A patch of protein surface that mixes exposed β-strands, a few greasy side chains and scattered charges of both signs poses an awkward chemical problem. A binder has to cover the nonpolar parts while finding a partner for each polar group it takes away from water. Here that patch belongs to a metallo-beta-lactamase domain-containing protein, and the binder is a nanobody.

The target sequence: MRRDPTVLFDNGSHKCLCFDSLVTGDGVQSNQFLIIDHDEYLLLDPGGDLTYTPLSLELSRHIPLQDLTYIFASHQDPDIIAALDKWLLHTRAQVICSKLWARFLPHLTAGYLSISHNLSVFERIIPLPDRGQSFRLGQCTLMAVPAHFLHSVGNFQLYDSVSRILFSGDMGASLVDDAAPVENFEAHMPSMECFHRRYMACNKACRLWAGMVREMNVAMIVPQHGRPFASPPVIKAFLDWIETLECGIDLMTQEDYRLPA

The starting nanobody: EVQLVESGGGLVQPGGSLRLSCAASGFSDFSINNIGWVRRAPGKGEELVAYIRVRTGNTWYADSVKGRFTISADISKNTAYLQMNSLRVEDTAVYYCARARLFTPDLDAYDYWGQGTLVTVSS

The two are predicted to dock like this:
Amino acid sequence: MRRDPTVLFDNGSHKCLCFDSLVTGDGVQSNQFLIIDHDEYLLLDPGGDLTYTPLSLELSRHIPLQDLTYIFASHQDPDIIAALDKWLLHTRAQVICSKLWARFLPHLTAGYLSISHNLSVFERIIPLPDRGQSFRLGQCTLMAVPAHFLHSVGNFQLYDSVSRILFSGDMGASLVDDAAPVENFEAHMPSMECFHRRYMACNKACRLWAGMVREMNVAMIVPQHGRPFASPPVIKAFLDWIETLECGIDLMTQEDYRLPA
Amino acid sequence: EVQLVESGGGLVQPGGSLRLSCAASGFSDFSINNIGWVRRAPGKGEELVAYIRVRTGNTWYADSVKGRFTISADISKNTAYLQMNSLRVEDTAVYYCARARLFTPDLDAYDYWGQGTLVTVSS
């Protein structure tokens, strides 16, 4: 049974859509996001080959897909960007990514180069500096904000100044089959804790990120998996929790760095 | 090799008009790009006066030129234009066209620049 996308925001000229449940079989489900402002379109974290066909079909109901303006890759993982060559072949989109990955992503483009007869993909890849970048989509401002080491070494999140949604990627992700906003943070925390403790690099990165987010005018934090944070008390509780989280390298000692037997 | 070449500068009286051209070459697809016009007046820093998303025609103008300058692009000719009307002495500057792949007023995002064309507005 086909699902309509979730409408996260719609004021007539600016729309944020969430597409979920596109992975068939036992693969991890992830969210894909479309931001529409007037006649310009940004696709956030489009996924890999398991999502390409169903996502491209669903997107075509909402936008003229060939005129996709940007693809935003928050990081390099296969479930984020592995179908890159198909997107480059079938759309005019340019791909926004960390400069750290800009020279690695071309390894995904052999099919595109072969079919399109282009010698290089670099005109289609927009490397971001570590500080991030603000830019316009249609008439609105979007911000690529740093989330380095959370979990990728070159990681960005996308802030939409119109909807005031922070698309936080893996920060705040939960392993639940529920898309409803978090109402009780303490009850929700167990569904996030193991993932954040293993995948986020260290508490320092979490503190730096939380400090940045507190200075943003955020109405909603929408992770790539699970439930969003859509109220000031819940957002505050999440930020308070993440600032104190011991994770990644914090949990390691020399015992974890021993020669295997 | 990506190149941007400006033309159309010159001497003009206050109240006059000029049209600057920015001929682009070496892009695999000019239409996916954004072109900005930046001016540098004597003794002053750089000012972005206008930019355009080539594919859609979406534009932006600095307050100092709004209503007087018009940026446009012709995809078939790989060229962007700046029509400058009602010119004033303070519009005297070297005008550069520049490419950004993000649609932004942030000059750090502009990675290819032309050589510049001089516009002098004096009686």

Every structure here is predicted, and every effect on binding is computed from those models, not measured. Residues are numbered sequentially along each chain, without an antibody numbering scheme.

In the starting model, all three binding loops reach the target. CDR1 lies by the target's Arg92 and Gln94, CDR2 gathers around its Glu40, and CDR3 stretches across the strands carrying its Tyr70, Ile126 and Phe135. A script makes each candidate by swapping residues in the current lead, the best design up to that point.

The first candidate changes serine 31 to tryptophan in CDR1, and predicted binding is stronger. The serine hydrogen-bonds to the target's Arg92, whereas the tryptophan rests against that residue. A broad aromatic ring is a good companion for arginine, which may explain the gain. Other contacts shift too: the binder's Asn58 and Trp60 reach the target's Glu40 and Arg136, respectively, while the losses include a salt bridge from the binder's Asp29 to Arg92. This candidate becomes the current lead.

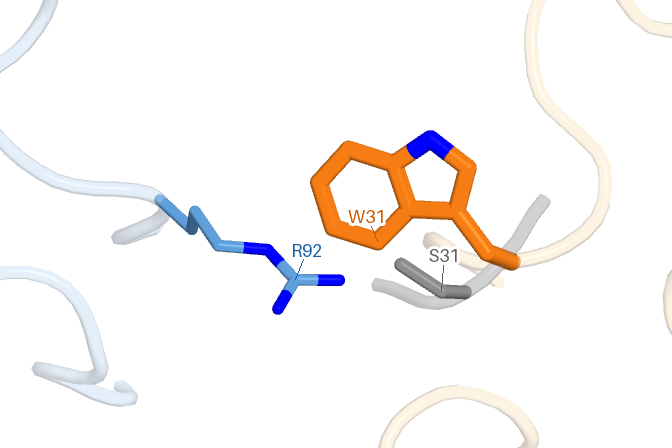
Serine 31 to tryptophan beside the target's Arg92, with the old side chain in gray, the new one in orange and the target in blue. The close-ups each come from a single predicted structure, whose polar contacts are dashed; the text follows the consensus of the predictions, so the two can differ.

Returning tryptophan 31 to serine while changing asparagine 58 to threonine in CDR2 is predicted to be deleterious. The restored serine finds no stable partner. Asn58 hydrogen-bonds to the target's Glu40, Gln139 and the backbone of Gly138, but threonine only grazes Glu40, and the binder's nearby Arg55 and Thr56 lose hydrogen bonds as well. Either swap could be responsible, and neither is kept.

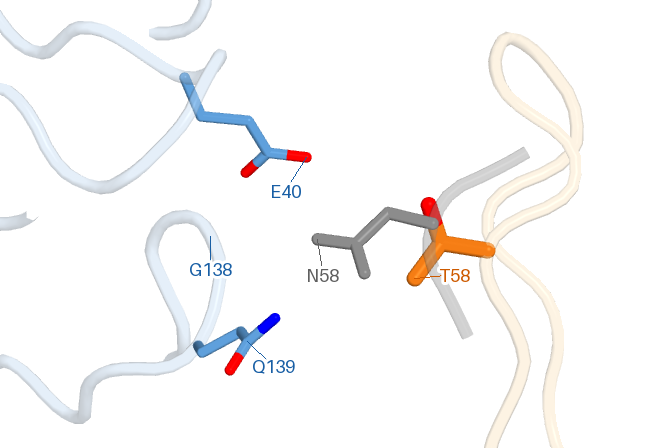
Asparagine 58 to threonine, with the target's Glu40, Gly138 and Gln139.

In CDR3, swapping aspartate 106 to alanine weakens predicted binding. The aspartate forms a salt bridge with Arg131 in a target loop, while alanine merely brushes the target's Gln133. A methyl group cannot answer a positive charge, so the missing ion pair is the likely cost. Asp106 stays.

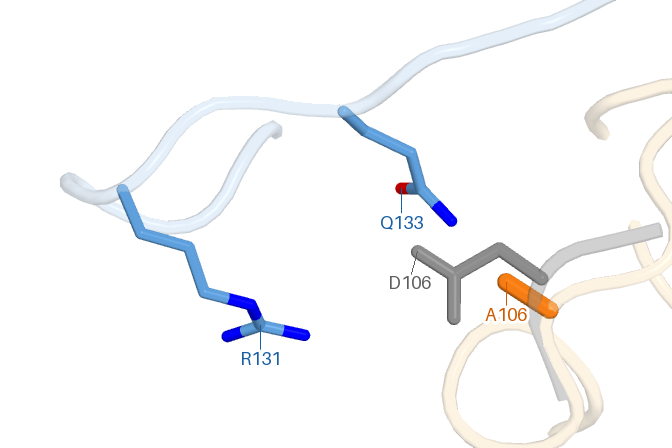
Aspartate 106 to alanine, near the target's Arg131 and Gln133.

Changing arginine 101 to glycine, also in CDR3, gives weaker predicted binding. The arginine lies along the target's Ile126 and hydrogen-bonds to the backbone of its Phe122 and Ile125. Glycine, having no side chain, offers only a backbone hydrogen bond to the target's Tyr70. The binder's Phe27 and Ser28 pick up contacts with the target's Glu123 as Arg99 loses its salt bridge there, but the exchange apparently does not make up for the arginine. The current lead is unchanged.

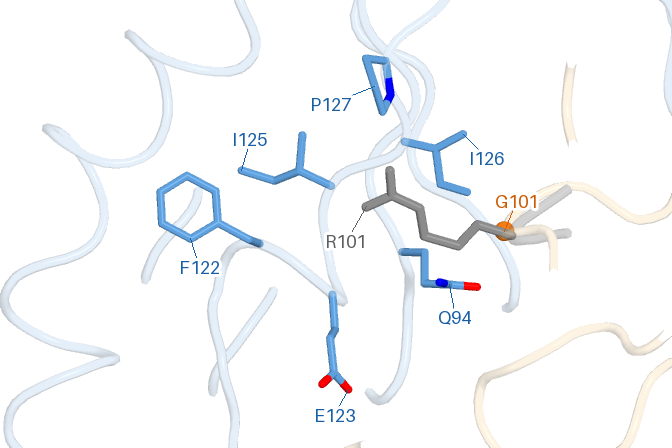
Arginine 101 to glycine, with target residues including Phe122, Glu123, Ile125 and Ile126.

The next candidate takes arginine 55 to serine in CDR2, a swap predicted to be deleterious. Arg55 sits close to the target's Arg92, so removing it might seem to relieve a repulsion. However, it also hydrogen-bonds to the target backbone at Asp67, Leu68 and Arg92, and serine makes no lasting contact. Those bonds seem to be worth more than the like charges cost, and the arginine remains.

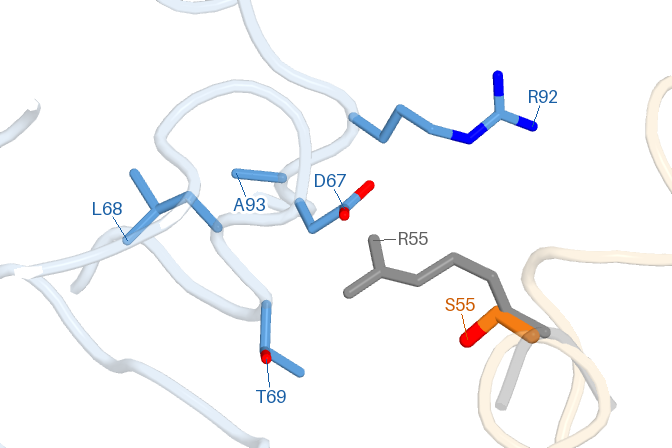
Arginine 55 to serine, facing the target's Asp67, Leu68 and Arg92.

With leucine 102 to phenylalanine in CDR3, predicted binding is weaker. Leucine nestles among the target's Tyr70, Ile96, Ile126, Gln133 and Phe135, the most hydrophobic part of the site. Phenylalanine keeps most of these neighbors and reaches the target's Leu128, but gives up Tyr70. Since both side chains are nonpolar, the preference probably comes from shape, with a branched chain fitting better than a flat ring. Leucine is retained.

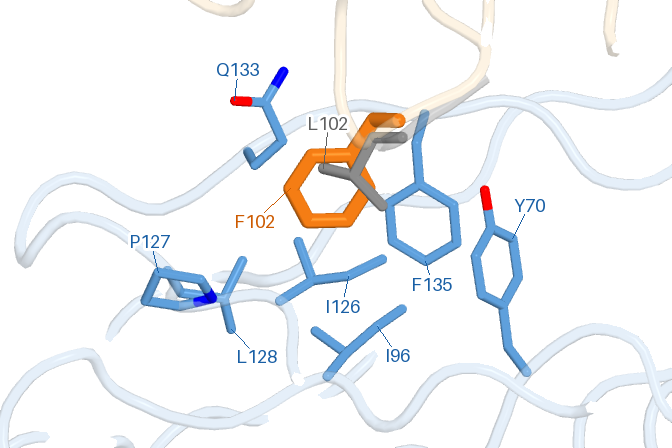
Leucine 102 to phenylalanine, among the target's Tyr70, Ile96, Ile126, Leu128 and Phe135.

Pairing isoleucine 32 to leucine in CDR1 with asparagine 58 to arginine in CDR2 is predicted to be beneficial. Like isoleucine, Leu32 touches the target's Gln94 and Arg124, and it adds contact with Glu123 and a hydrogen bond from its own backbone to Gln94. Arg58 trades the asparagine's hydrogen bonds for salt bridges with the target's Asp39 and Glu40. A long, positive side chain is a natural match for that acidic corner, although neither swap is tested alone and the credit cannot be divided. Both join Trp31 in the current lead.

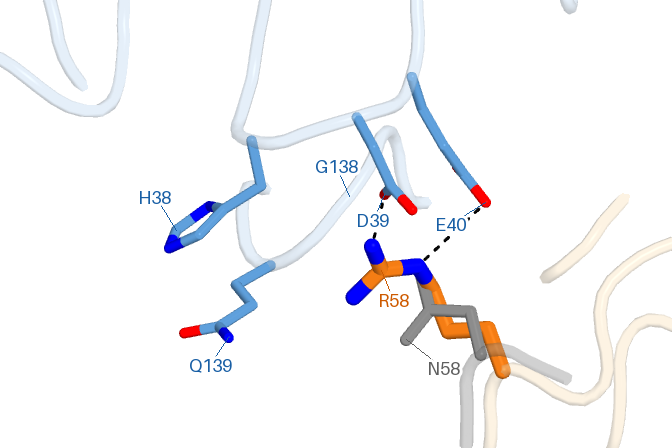
Asparagine 58 to arginine, with the target's Asp39, Glu40, Gly138 and Gln139.

Swapping threonine 104 to isoleucine in CDR3 makes predicted binding much weaker. The threonine leans on the target's Phe135 and hydrogen-bonds to the backbone of its Ser134. Isoleucine touches both residues, but the hydrogen bond is gone, as is the one between the backbone of the binder's Phe103 and the target's Tyr70. Covering a polar strand backbone without a hydroxyl to satisfy it may be what costs so much. Thr104 stays in place.

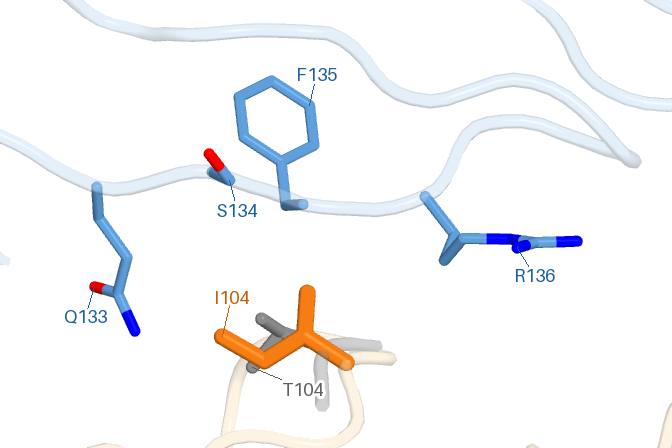
Threonine 104 to isoleucine, along the target's Gln133, Ser134, Phe135 and Arg136.

Another candidate combines arginine 55 to tyrosine with aspartate 106 to threonine, and is predicted to be strongly deleterious. Tyrosine touches and hydrogen-bonds to the target's Arg92, but does not reproduce the arginine's hold on the loop backbones. Asp106 only skims the target's Gln133 in this lead's model, and threonine does no more with Ser134. The visible losses therefore point toward position 55, though the pairing leaves that unproven. Both swaps are dropped.

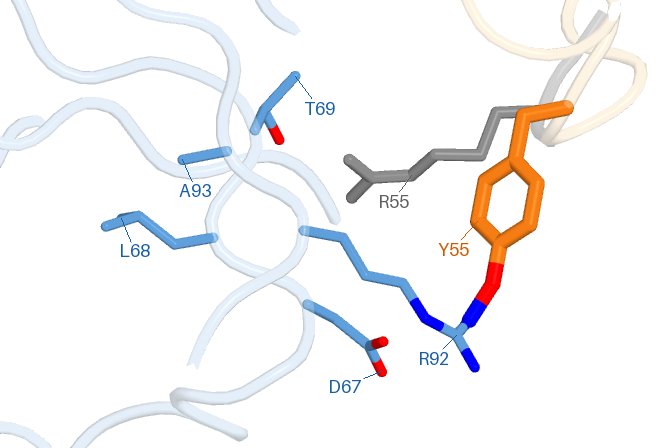
Arginine 55 to tyrosine, beside the target's Asp67, Leu68 and Arg92.

When CDR3 takes the swap phenylalanine 103 to tyrosine, predicted binding is weaker. Either ring lies against the target's Arg136, and either residue uses its backbone to hydrogen-bond with the target's Tyr70 and the Arg136 backbone. Elsewhere there are both gains and losses, so the contacts offer no clear explanation. The current lead keeps phenylalanine.

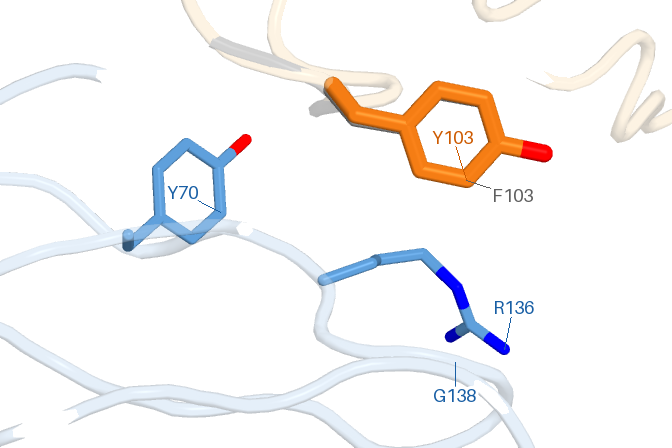
Phenylalanine 103 to tyrosine, with the target's Tyr70, Arg136 and Gly138.

Arginine 101 to glycine comes up again, now in the lead carrying Leu32 and Arg58, and predicted binding is far weaker. Here the arginine bonds to the target backbone at Phe122, Glu123 and Ile125. The glycine version cannot be placed on the target with any confidence, so its contacts cannot be read. Losing an anchor while making the loop more flexible is a plausible cause, and the swap is discarded.

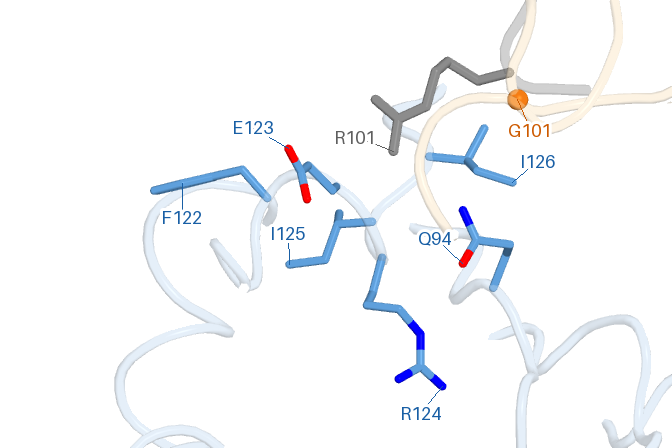
Arginine 101 to glycine, with the target's Gln94 and the stretch from Phe122 to Ile126.

Changing proline 105 to aspartate in CDR3 strengthens predicted binding. Proline simply rests against the target's Arg136, whereas aspartate forms a salt bridge with it. The binder's Tyr51 and Trp60 also engage that arginine, and its Ser28 gains a hydrogen bond to the target's Glu123. Giving a countercharge to an arginine already at the interface probably accounts for the improvement. Asp105 is carried forward.

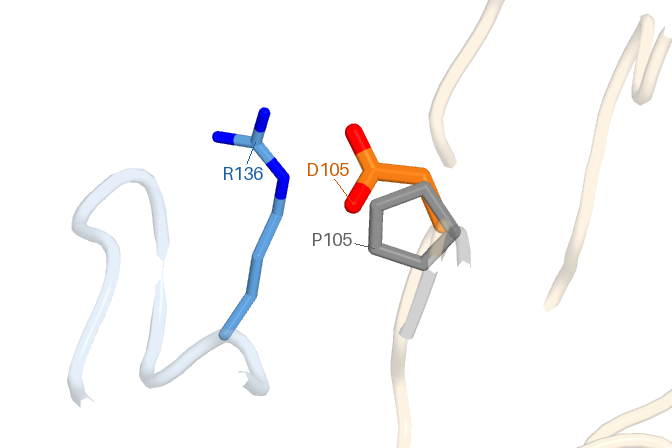
Proline 105 to aspartate, next to the target's Arg136.

The swap of arginine 55 to asparagine is predicted to be highly deleterious. Asparagine can donate hydrogen bonds, but it appears too short to reach the target backbone at Asp67, Leu68 and Arg92, and it settles on no other partner. The binder's Leu32 also loses its hydrogen bond to the target's Gln94 and its contact with Arg124. The current lead stands.

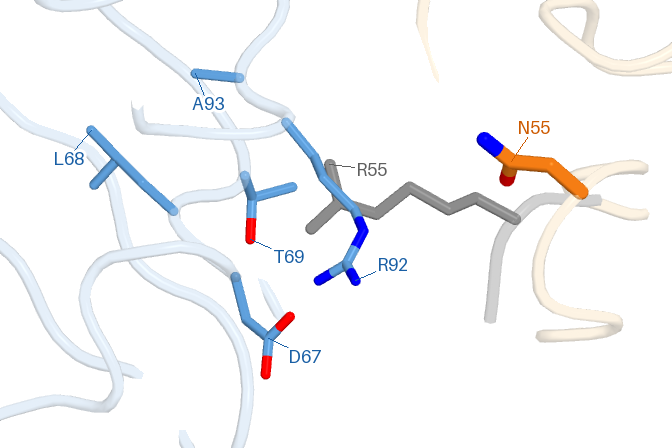
Arginine 55 to asparagine, with the target's Asp67, Leu68 and Arg92.

In CDR1, asparagine 33 to glutamine is predicted to be neutral. Asparagine has no consistent contact, while the longer glutamine hydrogen-bonds to the target's Glu123, and the binder's Arg101 gains a salt bridge to the same residue. These new polar contacts may do little more than replace the ones made with water. The swap is not adopted.

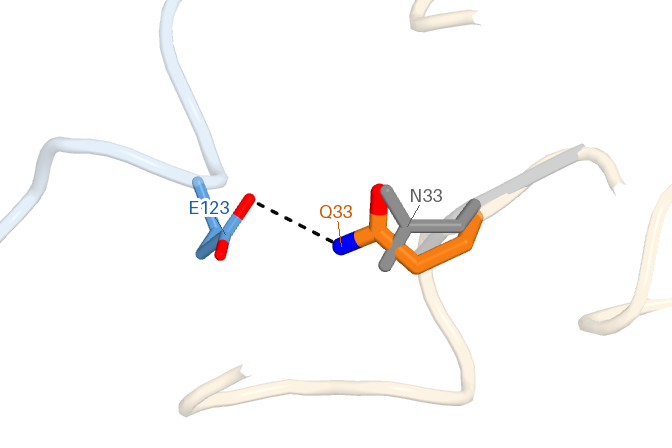
Asparagine 33 to glutamine, near the target's Glu123.

The best design overall carries serine 31 to tryptophan, isoleucine 32 to leucine, asparagine 58 to arginine and proline 105 to aspartate. Its predicted binding is much stronger than that of the starting nanobody, and its interface is modeled with confidence.

The final sequence: EVQLVESGGGLVQPGGSLRLSCAASGFSDFWLNNIGWVRRAPGKGEELVAYIRVRTGRTWYADSVKGRFTISADISKNTAYLQMNSLRVEDTAVYYCARARLFTDDLDAYDYWGQGTLVTVSS

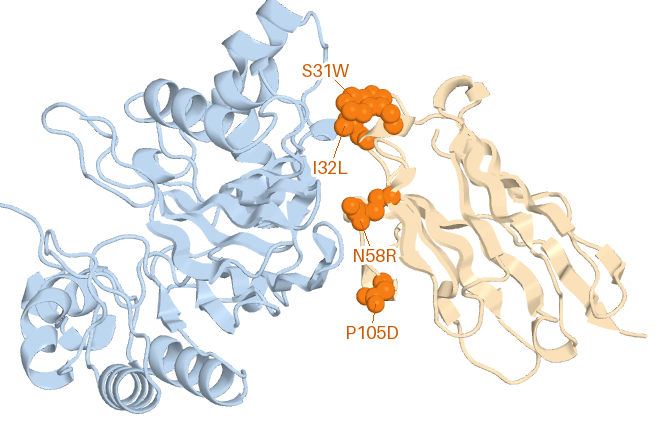
The whole final complex, with the target in pale blue, the binder in pale orange and the side chains that differ from the start as orange spheres.

For this target, the predictions favor a closely fitted CDR3 supported by hydrogen bonds to the target's backbone. On the binder, that means leucine at 102 for the hydrophobic patch, phenylalanine at 103 against the target's Arg136, and threonine's hydroxyl at 104. Long arginines at 55 and 101 reach backbone groups that the tested replacements miss.

Around that center, the models favor complementary charges: aspartates at binder positions 105 and 106 for the target's Arg136 and Arg131, and arginine at 58 for its Asp39 and Glu40, the last supported only in combination with leucine at 32. Tryptophan is preferred to serine at 31, although it holds no steady contact in the final model.

The predictions argue against shortening the binder's Arg55 or Arg101, even when a like charge sits nearby, against putting nonpolar side chains in place of Thr104 or Asp106, and against enlarging Leu102 to phenylalanine or Phe103 to tyrosine. As glutamine at 33 suggests, an extra hydrogen bond is not enough by itself to expect stronger binding.